# Nanobody design against a glutathione S-transferase family protein

The target is a glutathione S-transferase family protein from Hyphomicrobiales.

Target sequence: MKLIWSPTSPFARKVRVAAYELGLHERLTLEALNVQPGKLNPEYATSVNPLRKIPALILDDGEAIVDSLIICDYLDALAGGDRIIPAANPERARVLTAHSIANGVIDTLVQLRYETWLRPEELRWQVWSDDLWDRVVHGLSWLEQRAGAPRDRFDLAAITTACMLGYLDLRFAGAAWREKFPALAAFEAAVRDRPSLGNTAPPQG

Starting nanobody, numbered sequentially along the chain: QVQLQESGGGLVQAGGSLRLSCAASGNTDNINVMGWYRQAPGKEREFVAAIHVLLVPNYADSVKGRFTISRDNAKNTVYLQMNSLKPEDTAVYYCASGGLEYWGQGTQVTVSS

Predicted starting complex, target first:
């Protein structure tokens, strides 16, 4: 199976961390692709992902599976199911809801990255930037309230939360999130040395 | 409900400095972003600076390098340090929450040449 990825994509990292935790990492061949606003990648759009987003998982028969959540669900099923995504409610719904919050924070941080990196300063709308930061803070606060709860396993919500915090450190190093959210800081410290996270850490800089 | 109270305005000579404060009171648990807007006579209100609870600031181009916004989360207070002031900085300065739901009464800053 081939994974379309980049070294700094937090969504691609989520899939790689999941693959490590499921014992499936060696079944992935990595193919790099740079995606960003303004790069249309027309062959990728036509043959793999019409929304031009990464990651994408290409199966041996050429079928493409997107997005990172669906790829993780595919890999969980391939490993026997009920591993990183619980099979039964209410645990399944709770894990997927927490995943959706963490994933939504990552989405919001990527938009803020593009606003501060690529959008010309004269075209920036401060109300939009404030909205995006407010969403990040609300999402982090929601996850903070739940970060100290016991877990039966290192599930998809935990994987995605770790990737979210890693992306904060990668692109928003000045953000004082550890001081504001000590339970998330403790969670990050507790999981950072897992092989799945250590082997997938984005390049510094 | 949230109340925002500015202080620190006044008259200053060009090249001088002023420090504005904005204290938030009331139900402040959901005030994650605070900032400053200004309105000069005959002009529309314009963005100056903002900062959120994670302490990353943002500035309008016209004030970058001269103004510094900071935030004390424990006091729910933001500060605007204004250096190298120009007559063009003359305006009423308003503290505002993110989304612009809450505004202070404004504080006058006047920069003489």
């Amino acid at each position: 199976m081939k994974l379309i990825w980049s070294p700094t994509s937090p969504f691609a990292r989520k899939v790689r961390v999941a693959a490590y935790e499921l014992g499936l990492h060696e079944r992935l061949t990595l193919e790099a692709l740079n995606v960003q606003p303004g790069k249309l990648n027309p062959e990728y759009a036509t043959s793999v992902n019409p929304l031009r987003k990464i990651p994408a998982l290409i199966l041996d028969d050429g079928e493409a599976i997107v997005d990172s959540l669906i790829i993780c669900d595919y890999l969980d099923a391939l490993a026997g199911g009920d591993r990183i995504i619980p099979a039964a409610n209410p645990e399944r719904a709770r894990v997927l809801t927490a995943h959706s919050i963490a994933n939504g924070v990552i989405d919001t941080l990527v938009q803020l990255r593009y606003e501060t990196w690529l959008r010309p300063e004269e075209l920036r709308w401060q109300v939009w930037s404030d909205d995006l930061w407010d969403r990040v803070v609300h999402g982090l606060s929601w996850l903070e309230q739940r970060a100290g709860a016991p877990r039966d396993r290192f599930d998809l919500a935990a994987i995605t939360t770790a990737c979210m915090l890693g992306y904060l450190d990668l692109r928003f190093a000045g953000a004082a999130w550890r001081e504001k959210f000590p339970a998330l800081a403790a969670f990050e410290a507790a999981v950072r040395d897992r092989p799945s996270l250590g082997n997938t850490a984005p390049p510094q800089g | 409900q949230v109340q925002l109270q500015e202080s620190g305005g006044g008259l200053v000579q060009a090249g001088g400095s002023l420090r504005l404060s904005c204290a938030a009171s009331g139900n402040t648990d959901n005030i994650n972003v605070m900032g400053w807007y200004r309105q000069a006579p005959g002009k529309e209100r314009e963005f100056v600076a903002a900062i959120h609870v994670l302490l990353v600031p943002n500035y309008a181009d016209s004030v970058k390098g001269r103004f510094t916004i900071s935030r004390d989360n424990a006091k729910n207070t933001v500060y605007l340090q204004m250096n190298s002031l120009k007559p063009e900085d003359t305006a009423v300065y308003y503290c505002a929450s993110g989304g612009l739901e809450y505004w202070g009464q404004g504080t006058q800053v006047t920069v003489s040449s």

All structures here are computed, and whether a swap strengthens, weakens or maintains binding is a prediction, not a measurement.

## Step 1: p.Leu54Phe and p.Gly98Phe

With phenylalanine at both positions, the nanobody ranks far worse than the starting design. Its Leu54, in CDR2, lies against target Val137, Ala175, Trp177 and Lys180 and forms a backbone-to-backbone hydrogen bond with Ala176. Its Gly98, in CDR3, only grazes target Asp130. The variant has no reliably modelled complex. A rigid ring could crowd either site, but we cannot tell which is responsible, and both swaps are dropped.

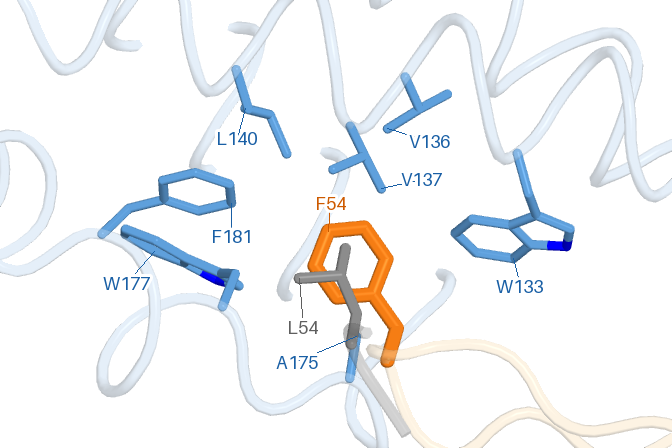
The p.Leu54Phe swap near target Val137, Ala175 and Trp177, with the old side chain gray, the new one orange and target residues blue. Each close-up shows one of several predicted models, with close polar atoms joined by dashes; some don't hold up in repeat predictions, and the text doesn't count them.

## Step 2: p.His52Arg, p.Leu54Asp, p.Asn58Ser and p.Leu100Tyr

This set also ranks far worse, so the starting design stays. In that design, binder His52 rests on target Trp133, Asn58 hydrogen-bonds to target Gln126, and Leu100 touches target Val127. The variant cannot be placed with confidence. Putting a carboxylate in the largely nonpolar surroundings of Leu54 looks costly, although any of the four swaps could contribute.

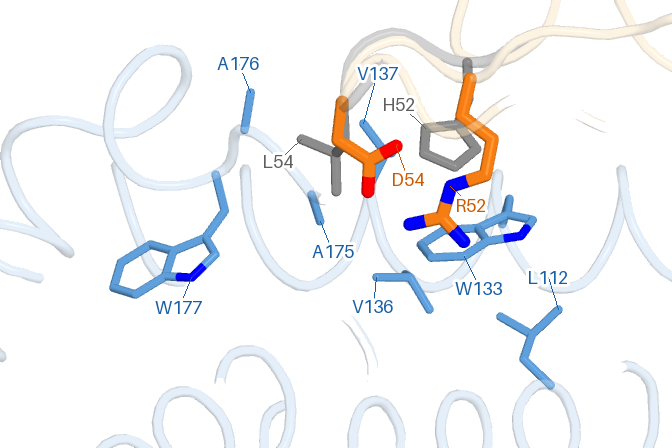
The p.Leu54Asp and p.His52Arg swaps, laid onto the earlier design's pose, near target Trp133, Val137 and Trp177.

## Step 3: p.Asp29Ser and p.His52Ser

The two serines rank far worse than the starting design and are discarded. Binder Asp29, in CDR1, has no persistent contact with the target, so suspicion falls on position 52, where serine may be too short to cover target Trp133. There is no dependable pose to check this against, and Asp29 could matter indirectly through the shape of its loop.

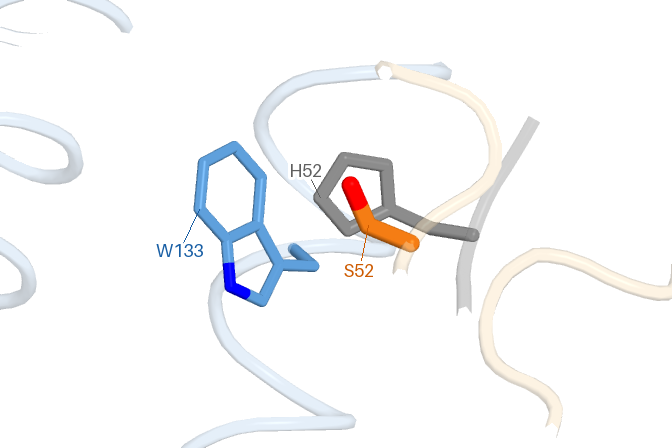
The p.His52Ser swap beside target Trp133.

## Step 4: p.Val56Thr

Threonine at 56 ranks far worse, leaving the starting design in place. The binder's Val56, in CDR2, sits against target Ala175. Threonine has nearly the same shape but trades a methyl for a hydroxyl, and that is enough to leave the binding mode uncertain. The likely reading is that this spot needs a nonpolar side chain and offers a hydroxyl no good partner.

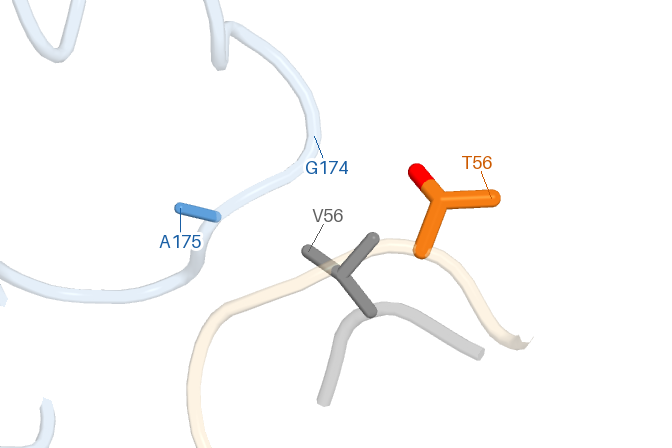
The p.Val56Thr swap beside target Gly174 and Ala175.

## Step 5: p.Asn58Asp

Aspartate ranks better, and this variant becomes the best design so far. Like asparagine, the binder's Asp58 hydrogen-bonds to target Gln126. A carboxylate may be the stronger acceptor for that glutamine's amide. It also brings negative charge close to target Asp130, which should be unfavorable, so the contacts only partly explain the gain.

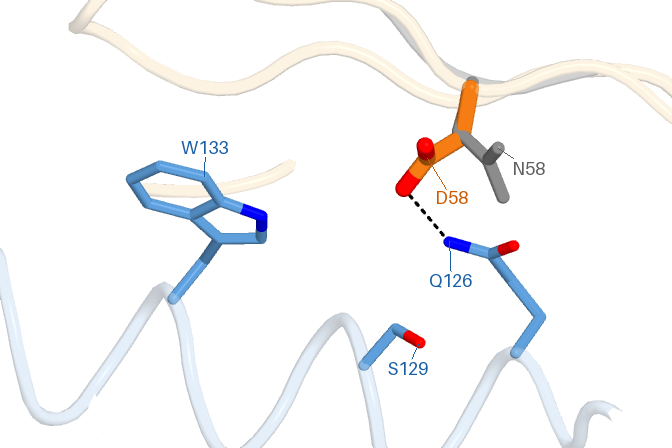
The p.Asn58Asp swap near target Gln126, Ser129 and Trp133.

## Step 6: p.Asp58Pro

Proline at the same position ranks far worse, and Asp58 is retained. A proline side chain cannot make the hydrogen bond to target Gln126, and its ring constrains the backbone at the end of CDR2. Either effect could explain why no convincing complex emerges.

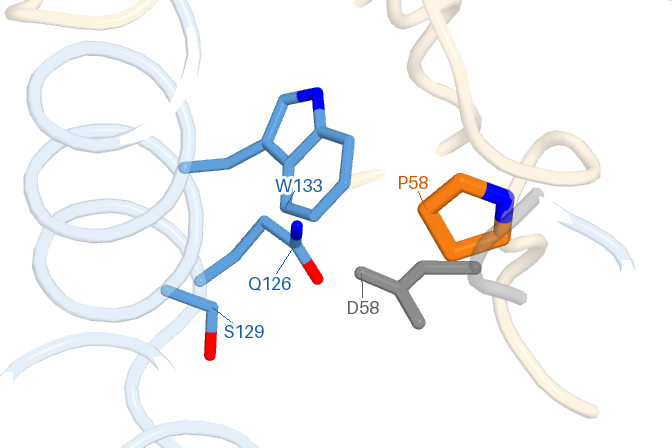
The p.Asp58Pro swap near target Gln126, Ser129 and Trp133.

## Step 7: p.His52Asn and p.Leu54Met

Together these rank better, and both join Asp58 in the best design so far. Binder Asn52 keeps the contact that histidine made with target Trp133. At 54, leucine was touching target Trp133, Val137, Ala175, Trp177 and Lys180. Methionine keeps both tryptophans and the backbone bond to Ala176, but exchanges the others for Leu140 and Phe181. Binder Val56 now meets Trp133 too.

A flexible, unbranched chain seems to reach further into this hydrophobic pocket, though this step cannot divide the credit between the swaps.

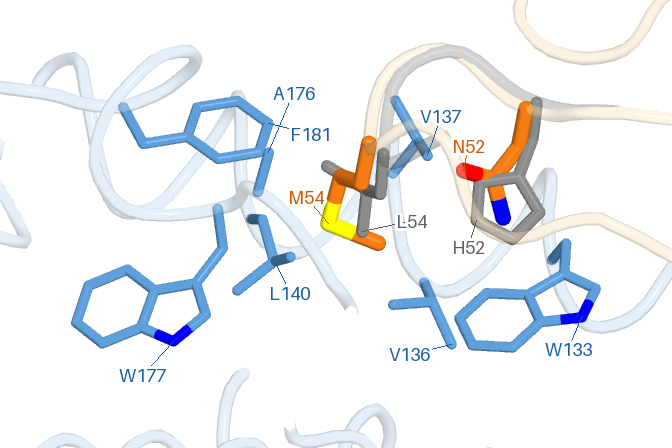
The p.Leu54Met and p.His52Asn swaps among target Trp133, Leu140, Trp177 and Phe181.

## Step 8: p.Gly98Thr

The ranking is essentially unchanged, so the best design so far keeps its glycine. Where binder Gly98 merely brushes target Asp130, threonine leans against target Asp134. There is evidently room for a small side chain here, but the added contact brings no clear predicted benefit.

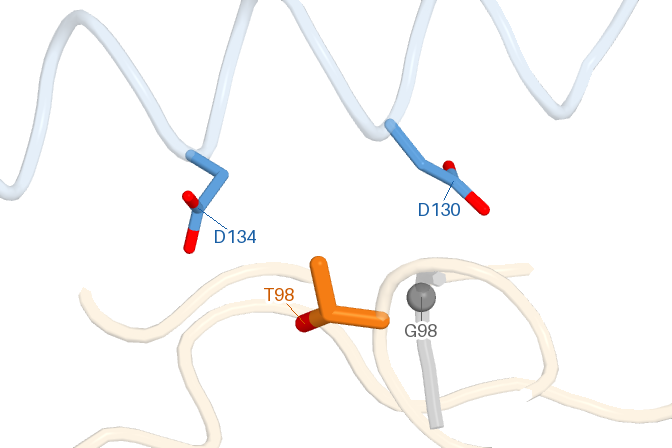
The p.Gly98Thr swap beside target Asp130 and Asp134.

## Step 9: p.Ala50Tyr

This swap ranks far worse and is set aside. Binder Ala50, at the start of CDR2, makes only glancing contact with target Gln126 and Asp130. That might look like space to fill, but with tyrosine there is no trustworthy pose. The gap is probably too narrow for a ring.

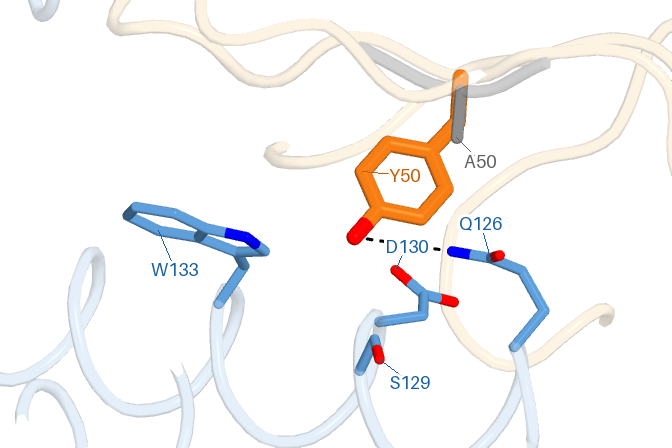
The p.Ala50Tyr swap near target Gln126, Ser129, Asp130 and Trp133.

## Step 10: p.Ala50Leu and p.Asp58Glu

The pair ranks far worse than the best design so far, and neither swap is adopted. Both enlarge binder side chains facing target Gln126, which Ala50 skims and Asp58 hydrogen-bonds to. The model settles on no clear complex. Crowding at 50 would fit the tyrosine result, but this step alone cannot clear the glutamate.

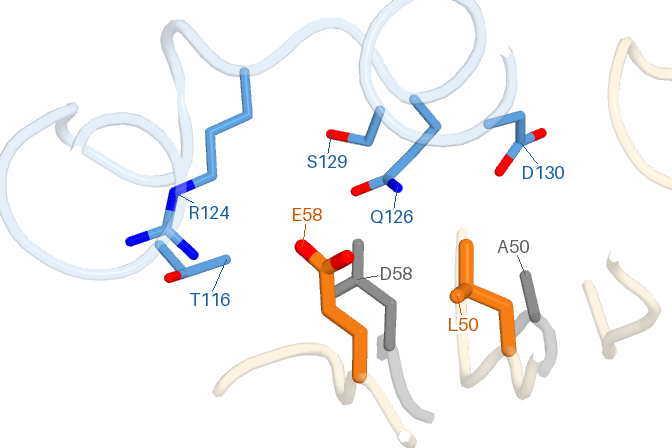
The p.Asp58Glu and p.Ala50Leu swaps near target Gln126, Ser129 and Asp130.

## Step 11: p.Met54Leu

Returning to leucine ranks worse, so methionine stays. The binder's Leu54 regains target Val137, Ala175 and Lys180 and keeps the backbone bond to Ala176, but it loses Leu140 and Phe181. Because Asn52 is unchanged, this isolates a real preference for methionine in the predictions. Reaching those two hydrophobic residues appears to be worth more than the contacts leucine offers.

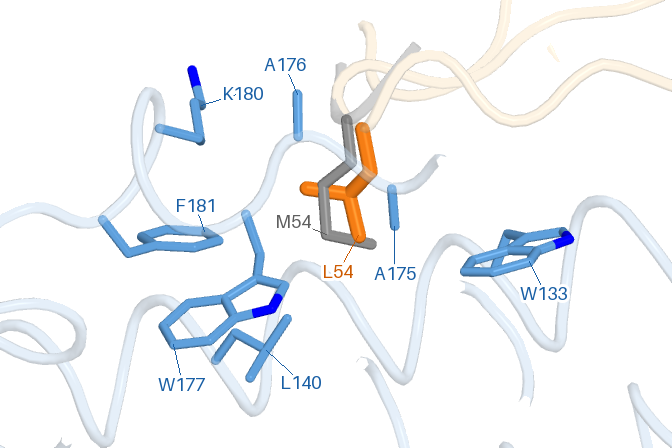
The p.Met54Leu swap among target Trp133, Leu140, Trp177 and Phe181.

## Step 12: p.Asp58Glu

On its own, glutamate ranks better and is carried forward. Binder Asp58 hydrogen-bonds only to target Gln126, while Glu58, a methylene longer, also bonds to Ser129 and Trp133. These bonds presumably outweigh the nearby negative charge of target Asp130. Elsewhere, binder framework residue Asp61 gains a backbone hydrogen bond to target Glu121. The result also points to Leu50 as the trouble in step 10, whether alone or by crowding the glutamate.

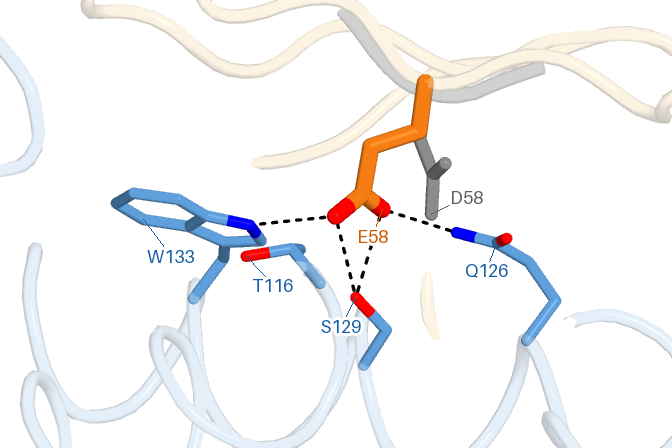
The p.Asp58Glu swap near target Thr116, Gln126, Ser129 and Trp133.

## Step 13: p.Val56Leu

Leucine ranks about level with valine, and the best design so far does not change. Binder Leu56 keeps target Trp133 and Ala175 and extends to the loop residues Phe172 and Gly174. Meanwhile, the bond from binder Asp61 to target Glu121 disappears, which may offset the wider contact. Unlike threonine, a larger nonpolar residue is tolerated here.

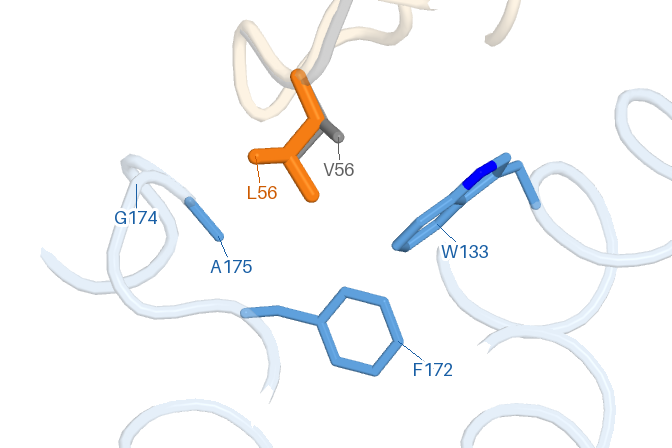
The p.Val56Leu swap near target Trp133, Phe172, Gly174 and Ala175.

## Step 14: p.Val33Ile and p.Glu58Asn

This combination ranks worse and is not kept. In the binder's CDR1, Ile33 adds target Trp133 and Asp134 to the Asp130 contact that valine had. Asn58 keeps the hydrogen bond to target Gln126 but loses those to Ser129 and Trp133. Steps 5 and 12 suggest that this loss accounts for the decline, while isoleucine's own effect remains unknown.

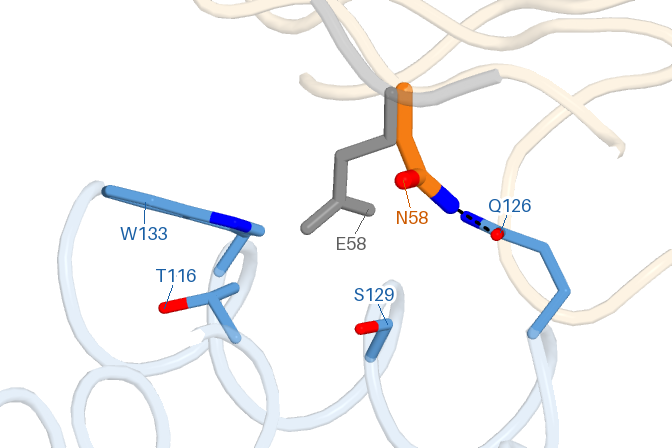
The p.Glu58Asn swap near target Thr116, Gln126, Ser129 and Trp133.

## Step 15: p.Ile31Val, p.Val56Leu, p.Gly98Thr and p.Gly99Ala

With all four swaps the design ranks better, and all are kept. Binder position 31 has no lasting target contact before or after. Leu56 again reaches target Phe172 and Gly174, and Thr98 now lies against both Asp130 and Asp134. Where Gly99 hardly met target Asp130, Ala99 makes a backbone hydrogen bond to it. Binder Met54 adds target Ala175, and the bond from Asp61 to target Glu121 is again lost.

Leu56 and Thr98 were each neutral alone, so the gain may come from the other swaps or from the combination. Replacing two adjacent glycines could steady CDR3 against the target helix, but no single swap can be credited.

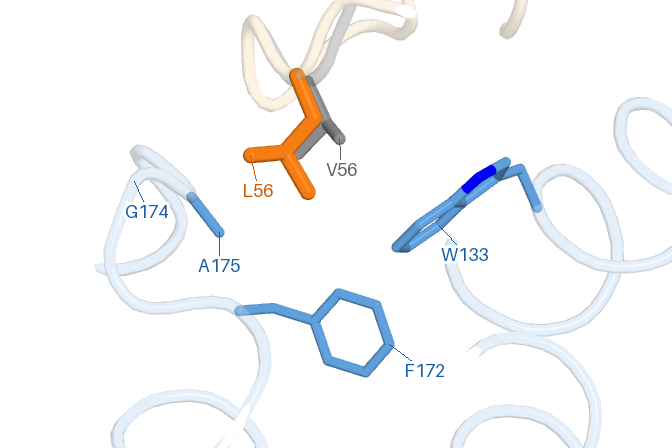
The p.Val56Leu swap near target Trp133, Phe172, Gly174 and Ala175.

## The final design and what the target wants

The design from step 15 is the best overall. It ranks far better than the start, with a confidently predicted interface, and carries p.Ile31Val, p.His52Asn, p.Leu54Met, p.Val56Leu, p.Asn58Glu, p.Gly98Thr and p.Gly99Ala.

Final sequence: QVQLQESGGGLVQAGGSLRLSCAASGNTDNVNVMGWYRQAPGKEREFVAAINVMLLPEYADSVKGRFTISRDNAKNTVYLQMNSLKPEDTAVYYCASTALEYWGQGTQVTVSS

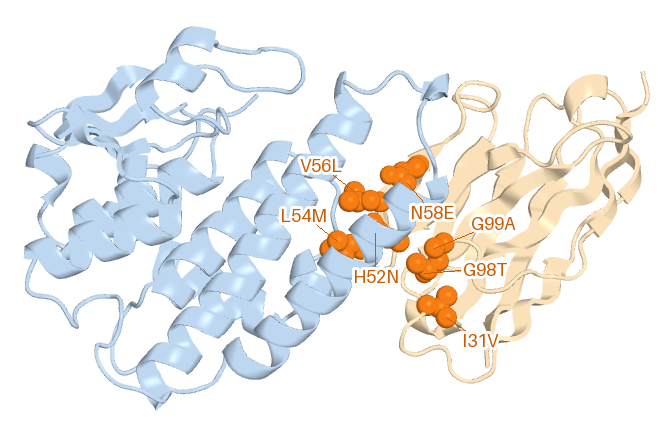
The whole final complex, with the target pale blue, the binder pale orange and side chains that differ from the start as orange spheres.

The predictions favor a binder whose CDR2 carries the interface. Position 54 does best with flexible, nonpolar methionine, reaching target Trp133, Leu140, Trp177 and Phe181 while its backbone pairs with Ala176. Position 56 suits valine or leucine against Trp133 and Ala175. At 58, glutamate is preferred to aspartate and aspartate to asparagine, apparently for hydrogen bonding around target Gln126 and Trp133. Histidine or asparagine at 52 can rest on that same tryptophan.

Around this core, the favored design sets small CDR3 residues, Thr98 and Ala99, against the target's acidic patch of Asp130 and Asp134. It also retains the hydrogen bond from binder Asn32 to Asp134, and the contacts of framework Tyr37 and Phe47 with Gln126.

The predictions argue against bulk at binder position 50, threonine at 56 and proline at 58. Phenylalanine or aspartate at 54, arginine or serine at 52, and phenylalanine at 98 also deserve caution, though each was tried only alongside other swaps.